Reading a minibinder interface on a bacterial four helix bundle protein

Target, a bacterial four helix bundle protein or one domain of it: MKIEKFEDLISWQESRKLNKSIYELTNSFILKDRDLSQQIRRASVSVMANIAEGFMRFGFKERKQFYTMSRSSLSELKSHFYIVLDLKLINQSDFDLIIQQIDIVGKLLSGMIRSIARYH

Starting minibinder, 65 residues: MMTIEEKAKLALKIMEENGIDIEDFIDSEDDDEFPMEFDNDEEEFKFVVLVIQSVYLDYIKPNLQ

The two are predicted to dock like this:
Amino acid sequence: MKIEKFEDLISWQESRKLNKSIYELTNSFILKDRDLSQQIRRASVSVMANIAEGFMRFGFKERKQFYTMSRSSLSELKSHFYIVLDLKLINQSDFDLIIQQIDIVGKLLSGMIRSIARYH
Amino acid sequence: MMTIEEKAKLALKIMEENGIDIEDFIDSEDDDEFPMEFDNDEEEFKFVVLVIQSVYLDYIKPNLQ
Repeated sequence: MKIEKFEDLISWQESRKLNKSIYELTNSFILKDRDLSQQIRRASVSVMANIAEGFMRFGFKERKQFYTMSRSSLSELKSHFYIVLDLKLINQSDFDLIIQQIDIVGKLLSGMIRSIARYH
Repeated sequence: MMTIEEKAKLALKIMEENGIDIEDFIDSEDDDEFPMEFDNDEEEFKFVVLVIQSVYLDYIKPNLQ
């Protein structure tokens, strides 16, 4: 496996799968709470986008900043899903599955951020 | 001369041989110390990312529910 473009990053690939899952889940309750659903979707898209943008930066300081912004958007996304659970907009099983996907992306992001910190 | 891909595979083998819990590597806050040398910072970055990706694919993903 070679890493030549942002599509080669598993963190990006998993964030793409997460985004698909989030659009499918939010389809089930967007008519009940449009504003929450839209905030969730925006946070999810930002996770993906910031990974891609960070990879394309020449400077490692800027790359780290974008990956950190992605991790921040991921934390926002996770927080929103506790609201979704409390409002009973999804069941516990769907909540547990989406949190697992969120946590996997978070671990992969933290690993990439750690790999950069050695060079600052 | 080893490619960064070959160095990443060797790193996983070294971790296994030394009894390192490979699944914990992805969560580690410690410095990653490997006996490899790299021509530049970009190659070393890609090497560490390849190790992380291999740990996820081979040791973590198969055990997810």

The site combines the target's N-terminal stretch with neighboring helices. The binder's third helix runs from target F60, R63 and Y119, past target I3 and G111, to target I10 and I104. Its second helix and the following loop face the basic target residues K107, R114 and R118.

All structures and outcomes here are computed predictions, and none is a laboratory measurement. Each design makes replacements in the incumbent, the best binder so far, and is compared with it. Residues belong to the binder unless marked as the target's.

Would S28D, E44K, V49A and L50D together be considered an affinity-maturing change?

Prediction: No, they erode affinity severely. In the incumbent, loop residue S28 makes a backbone hydrogen bond to target R114. On the third helix, E44 forms a salt bridge with target R118, V49 rests against target I3, and L50 covers target M1 and I3. The variant has no reliable pose. Reversing a paired charge and stripping hydrophobic cover could both hurt, but their effects cannot be separated.

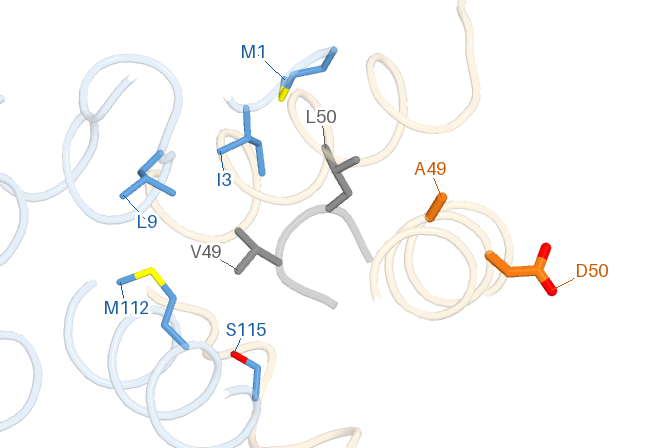
L50D and V49A, overlaid on the earlier pose near target M1, I3 and L9, with old side chains gray, new ones orange and target residues blue. The close-ups each come from a single predicted structure, whose polar contacts are dashed; a bond that most other predictions lack is treated as absent in the text.

Does E5I cost us anything in binding to the target?

Prediction: Yes, a great deal of binding is lost. E5, on the first helix, only grazes target M1 and K2, yet with isoleucine the binder cannot be placed confidently. An acid may be useful near that lysine, but so faint a contact does not explain the loss.

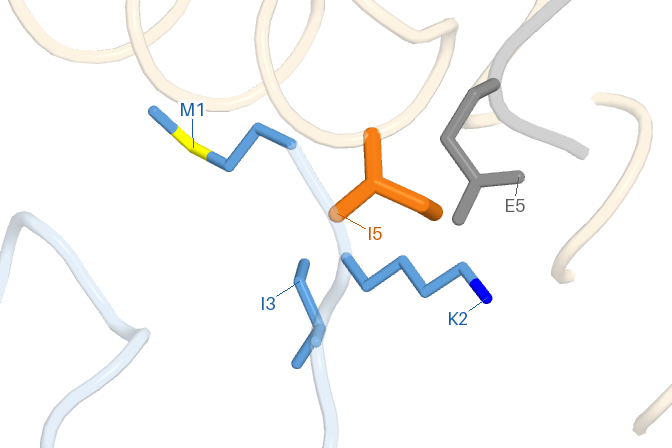
E5I, overlaid on the earlier pose beside target M1, K2 and I3.

Is the E5V variant predicted to be the better binder here?

Prediction: No, it is worse, though by less than E5I. The light touch on target M1 and K2 again gives way to an uncertain pose. Valine and isoleucine both remove the charge and branch near the backbone, which suits a helix less well, so either property could be responsible.

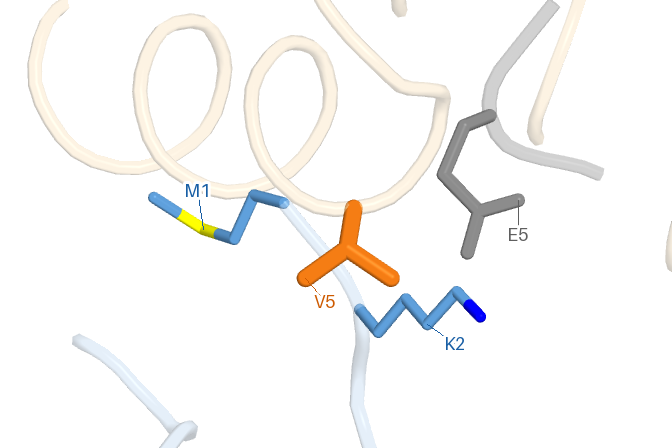
E5V, overlaid on the earlier pose beside target M1 and K2.

Is this binder improved by Q53M?

Prediction: It appears not; binding worsens sharply. Q53, on the third helix, lies against target I10 and hydrogen bonds to its backbone. Methionine has similar reach but no amide, and the variant finds no dependable pose. The hydrogen bond probably helps fix the helix in place.

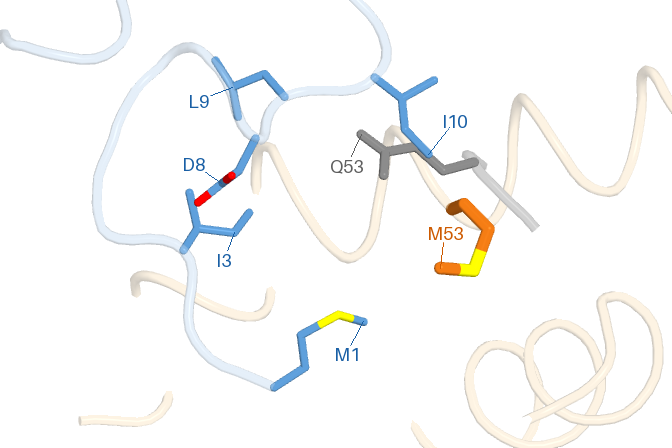
Q53M near target D8, L9 and I10.

Does S28G weaken the interaction between the binder and the target?

Prediction: No, the interaction tightens, and this design becomes the incumbent. Position 28 keeps its hydrogen bond to target R114, which uses the binder's backbone and needs no side chain. The contacts do not explain the gain, though glycine may let the loop bend more comfortably.

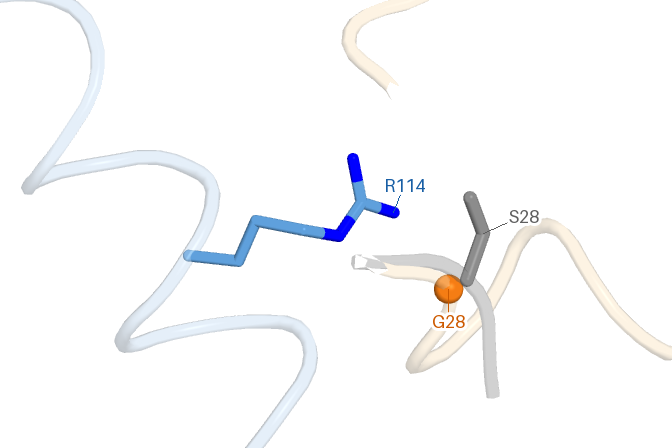
S28G beside target R114.

Would combining E5L, E29D, E44K and I52H count as affinity maturation?

Prediction: No, affinity falls steeply. In the incumbent, E5 leans on target K2, loop residue E29 has no consistent partner, E44 hydrogen bonds to target Y119, and I52 sits over target G111. No trustworthy pose remains. Polar histidine may fit poorly against the flat patch a glycine leaves, but the lost acids at 5 and 44 are suspects too.

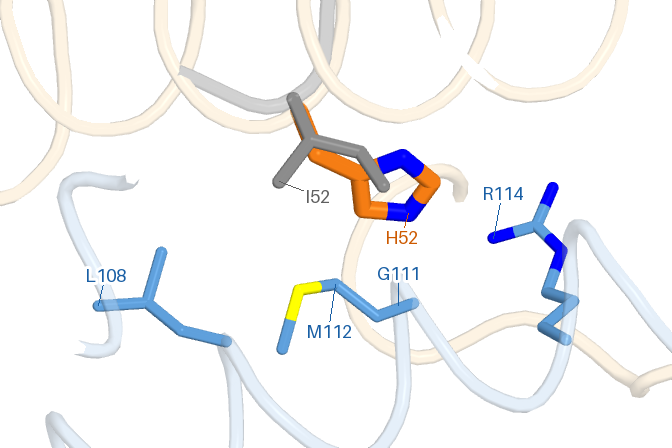
I52H among target L108, G111, M112 and R114.

Does D32P cost us any binding?

Prediction: No cost; binding holds about level, and the incumbent stays. In the loop, D32 only brushes target R118, whereas proline makes a backbone hydrogen bond to it. Meanwhile D27 stops packing against target K107, and G28 loses its bond to target R114. The gain and losses may roughly cancel.

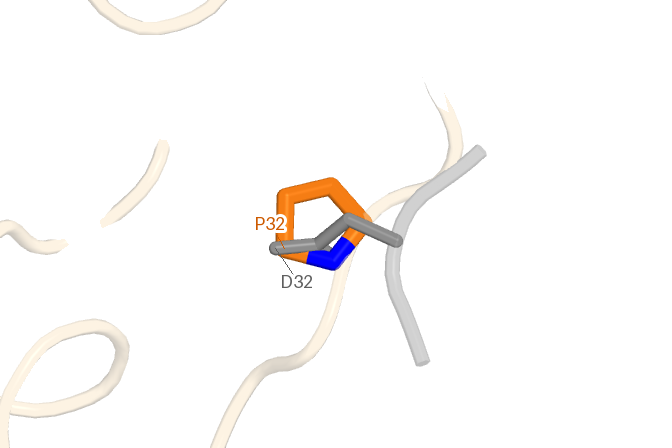
D32P, with no target residue close enough to be drawn.

Is the variant with E5V, D31S, E42R and Q53N the better binder?

Prediction: No, it is far worse, with no convincing pose. Beforehand, E5 contacts target K2, D31 contacts target R118, and E42 forms a salt bridge with target R63. Arginine at 42 would face a like charge, and asparagine may be too short to make Q53's bond to the target I10 backbone. E5V has already fared poorly alone, so the blame cannot be apportioned.

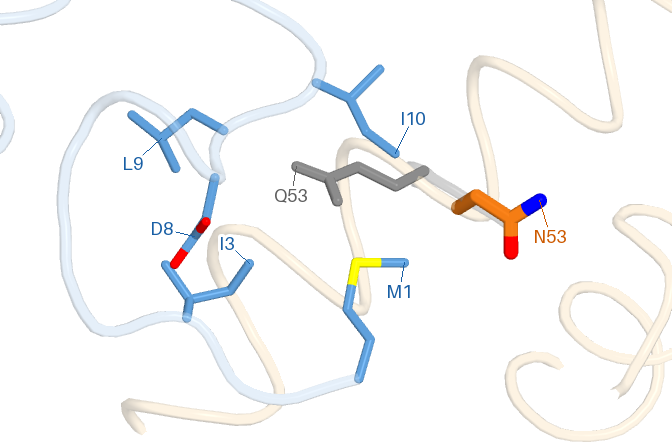
Q53N near target D8, L9 and I10.

Does E29D improve this binder?

Prediction: It appears not; binding hardly changes, and the incumbent stays. Neither acid holds a lasting contact with the target from this loop position. Shortening the side chain while keeping its charge probably leaves the interface undisturbed.

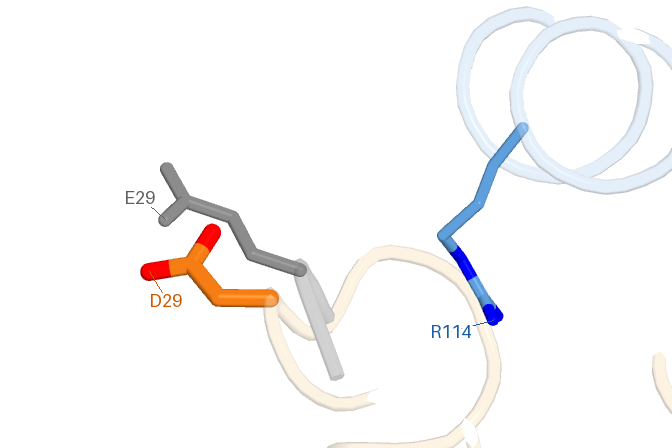
E29D near target R114.

Does I26Y weaken the interaction with the target?

Prediction: Yes, it weakens it greatly. I26, on the second helix, lies along target K107 and makes a backbone hydrogen bond to target R114. With tyrosine, the pose becomes unreliable. The larger ring may be hard to accommodate among the binder's present side chains.

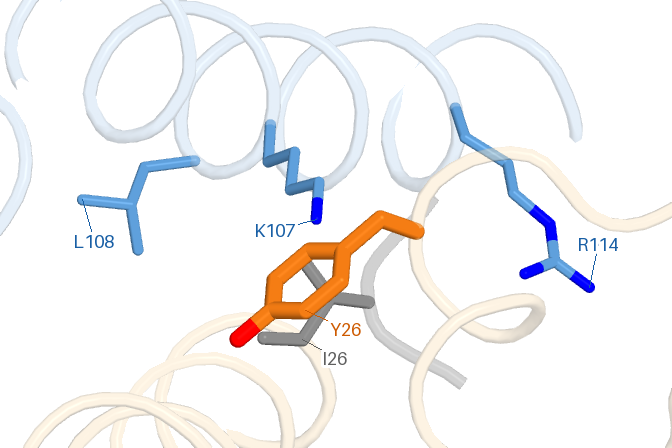
I26Y among target K107, L108 and R114.

Would Y56V be an affinity-maturing change?

Prediction: No, it erodes affinity badly. From the third helix, Y56 nestles among target I10, E14, I104 and L108. The valine variant has no well-defined pose. Valine is hydrophobic but probably too small to bridge these residues, suggesting that the ring's size matters.

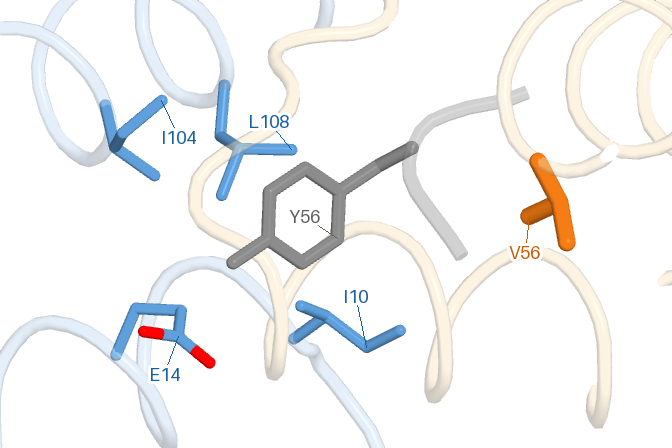
Y56V, overlaid on the earlier pose among target I10, E14, I104 and L108.

Do I26Y, D32P, M36F and V55I together cost us anything in binding?

Prediction: No, they gain a great deal, and this design becomes the incumbent. Y26 keeps isoleucine's contacts with target K107 and R114 and also reaches target L108. P32 skims target R118 as aspartate did, while loop position 36 and third-helix position 55 have no steady target partner before or after. Elsewhere, F45 gains packing on target S115 and Y56 a hydrogen bond to target E14. D27's packing on target K107 and G28's bond to target R114 are lost.

I26Y alone was predicted to be very harmful and D32P about neutral, so context matters. F36 and I55 might reshape the binder's own packing so that the tyrosine fits, but no single replacement can take the credit.

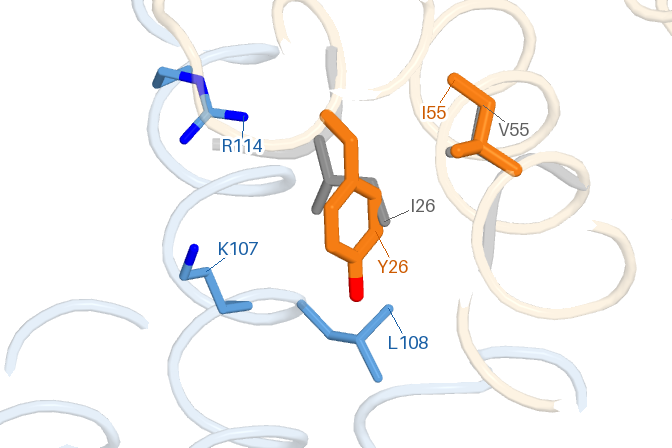
I26Y and V55I near target K107, L108 and R114.

Is the variant with F25Q, F45Q, L50Y and Q53I the better binder here?

Prediction: No, it is much worse and cannot be positioned reliably. In the incumbent, F25 makes a backbone hydrogen bond to target R114, and F45 fits among target F60, R63, Y67, S115 and I116. Glutamine would offer that pocket much less nonpolar surface. Isoleucine also lacks Q53's amide for target I10, and tyrosine alters L50's cover of target M1 and I3. Any of these could contribute.

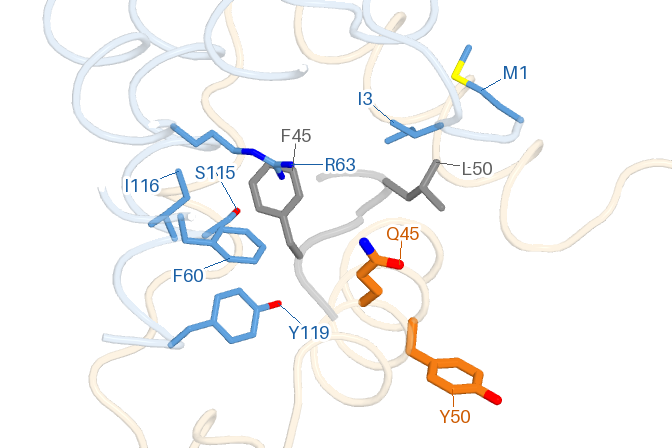
F45Q and L50Y, overlaid on the earlier pose near target M1, I3, F60, R63 and Y119.

Is this binder improved by D41G?

Prediction: It appears not; binding is much the same, and the incumbent stays. D41, early in the third helix, rests on target Y119 and makes a backbone hydrogen bond with it. Glycine makes a backbone bond to target H120 instead, so the acidic side chain seems dispensable.

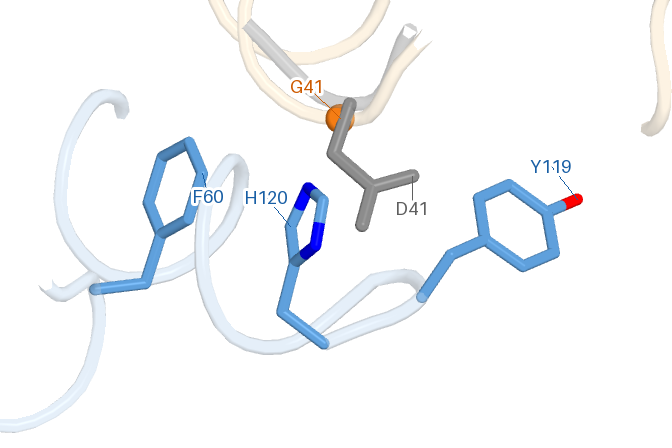
D41G near target F60, Y119 and H120.

Do G28D, E44Y, F45A and I52Y weaken the interaction?

Prediction: Yes, drastically, leaving the pose unresolved. Beforehand, G28 is at the fringe of target R114, E44 lies against target Y119, and I52 covers target G111. Alanine would largely empty F45's pocket beside target F60 and Y67, while tyrosine at 52 could crowd a close approach between helices. Neither explanation is tested separately.

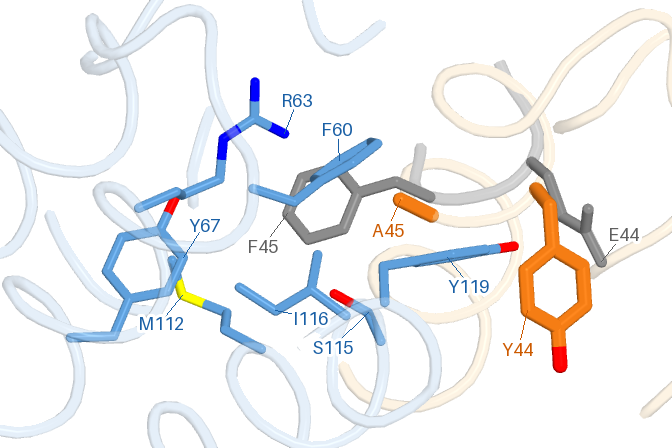
F45A and E44Y near target F60, R63, Y67 and Y119.

Would V49A be considered an affinity-maturing change?

Prediction: No, affinity drops markedly. V49 packs against target I3 from the middle of the third helix, and alanine scarcely reaches it. F45 also loses contact with target S115. Removing just two methyl groups seems to leave a gap that loosens the neighboring packing.

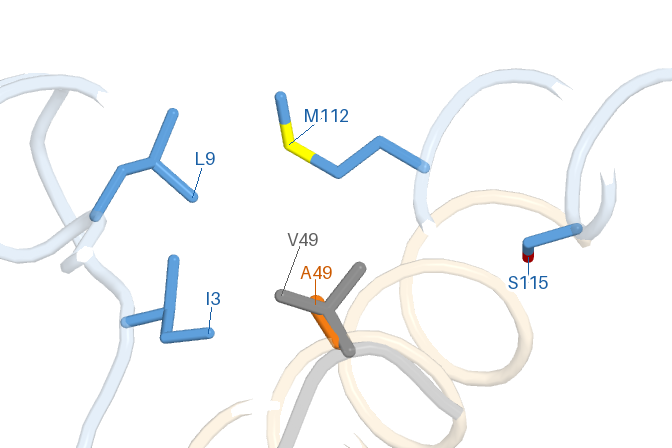
V49A among target I3, L9, M112 and S115.

Do E5D, G28D, I52Y and Q53F cost us any binding?

Prediction: Yes, the loss is large, and no credible pose emerges. The aspartates replace E5, which touches target K2, and G28, which grazes target R114. The rings replace I52 over target G111 and Q53 against target I10. Crowding is plausible, and phenylalanine cannot make glutamine's hydrogen bond, but the individual costs are unknown.

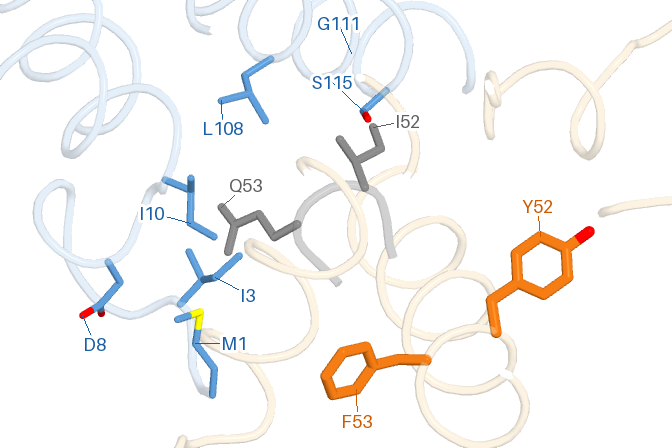
Q53F and I52Y, overlaid on the earlier pose near target I3, I10, L108 and G111.

Is the variant with D31P, E42D, L50Y and L57M the better binder?

Prediction: No, it is far worse. P31 still touches target R118 but gives up aspartate's salt bridge. Y50 keeps leucine's contact with target M1 and loses target I3. D42 preserves the salt bridge to target R63, and M57 stays against target I10.

Elsewhere, G28 regains its bond to target R114, F45 reaches target F55, and V49 reaches target L9. However, E5 leaves target K2, Y26 loses its bond to target R114, and D27 loses a salt bridge to target K107. The lost charge pairs and packing may outweigh the gains, though no replacement is isolated.

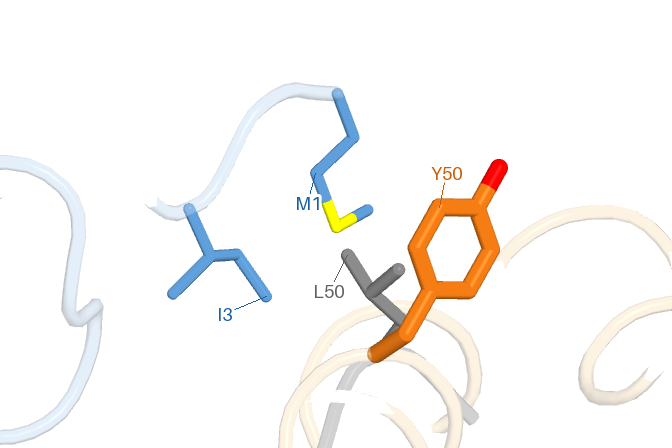
L50Y beside target M1 and I3.

The best design overall carries S28G together with I26Y, D32P, M36F and V55I. It is predicted to bind far better than the starting binder, with a confidently modelled interface.

Final sequence: MMTIEEKAKLALKIMEENGIDIEDFYDGEDDPEFPFEFDNDEEEFKFVVLVIQSIYLDYIKPNLQ

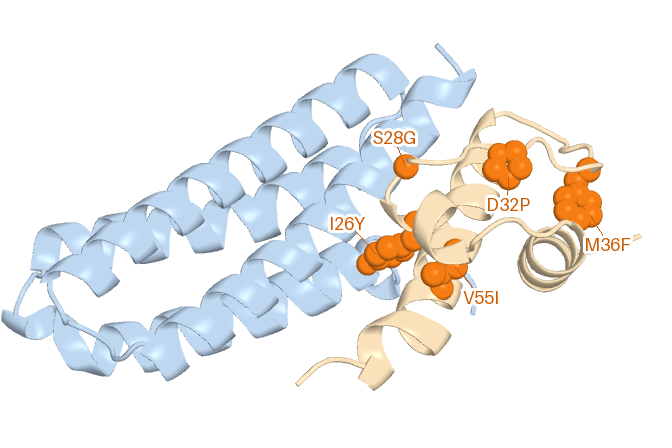
The whole final complex, with the target pale blue, the binder pale orange and side chains that differ from the start as orange spheres.

For this target, the predictions favor a closely fitted third helix. Single replacements support valine over alanine at 49 against target I3, glutamine at 53 for the target I10 backbone, and a large ring at 56 among target I10, E14, I104 and L108. Contacts and grouped replacements suggest, less firmly, keeping phenylalanine at 45 beside target F60 and Y67, leucine at 50 over target M1 and I3, and isoleucine at 52 over target G111.

Around that core, the predictions favor glutamate at 5, glycine at 28, and acids at 27, 31 and 42 facing target K107, R118 and R63. Tyrosine at 26 is favored only in the company of P32, F36 and I55. Positions 29, 32 and 41 tolerate the replacements tried. The changes to avoid appear to be shrinking the hydrophobic anchors, removing the amide at 53, and facing the target's arginines with positive charge.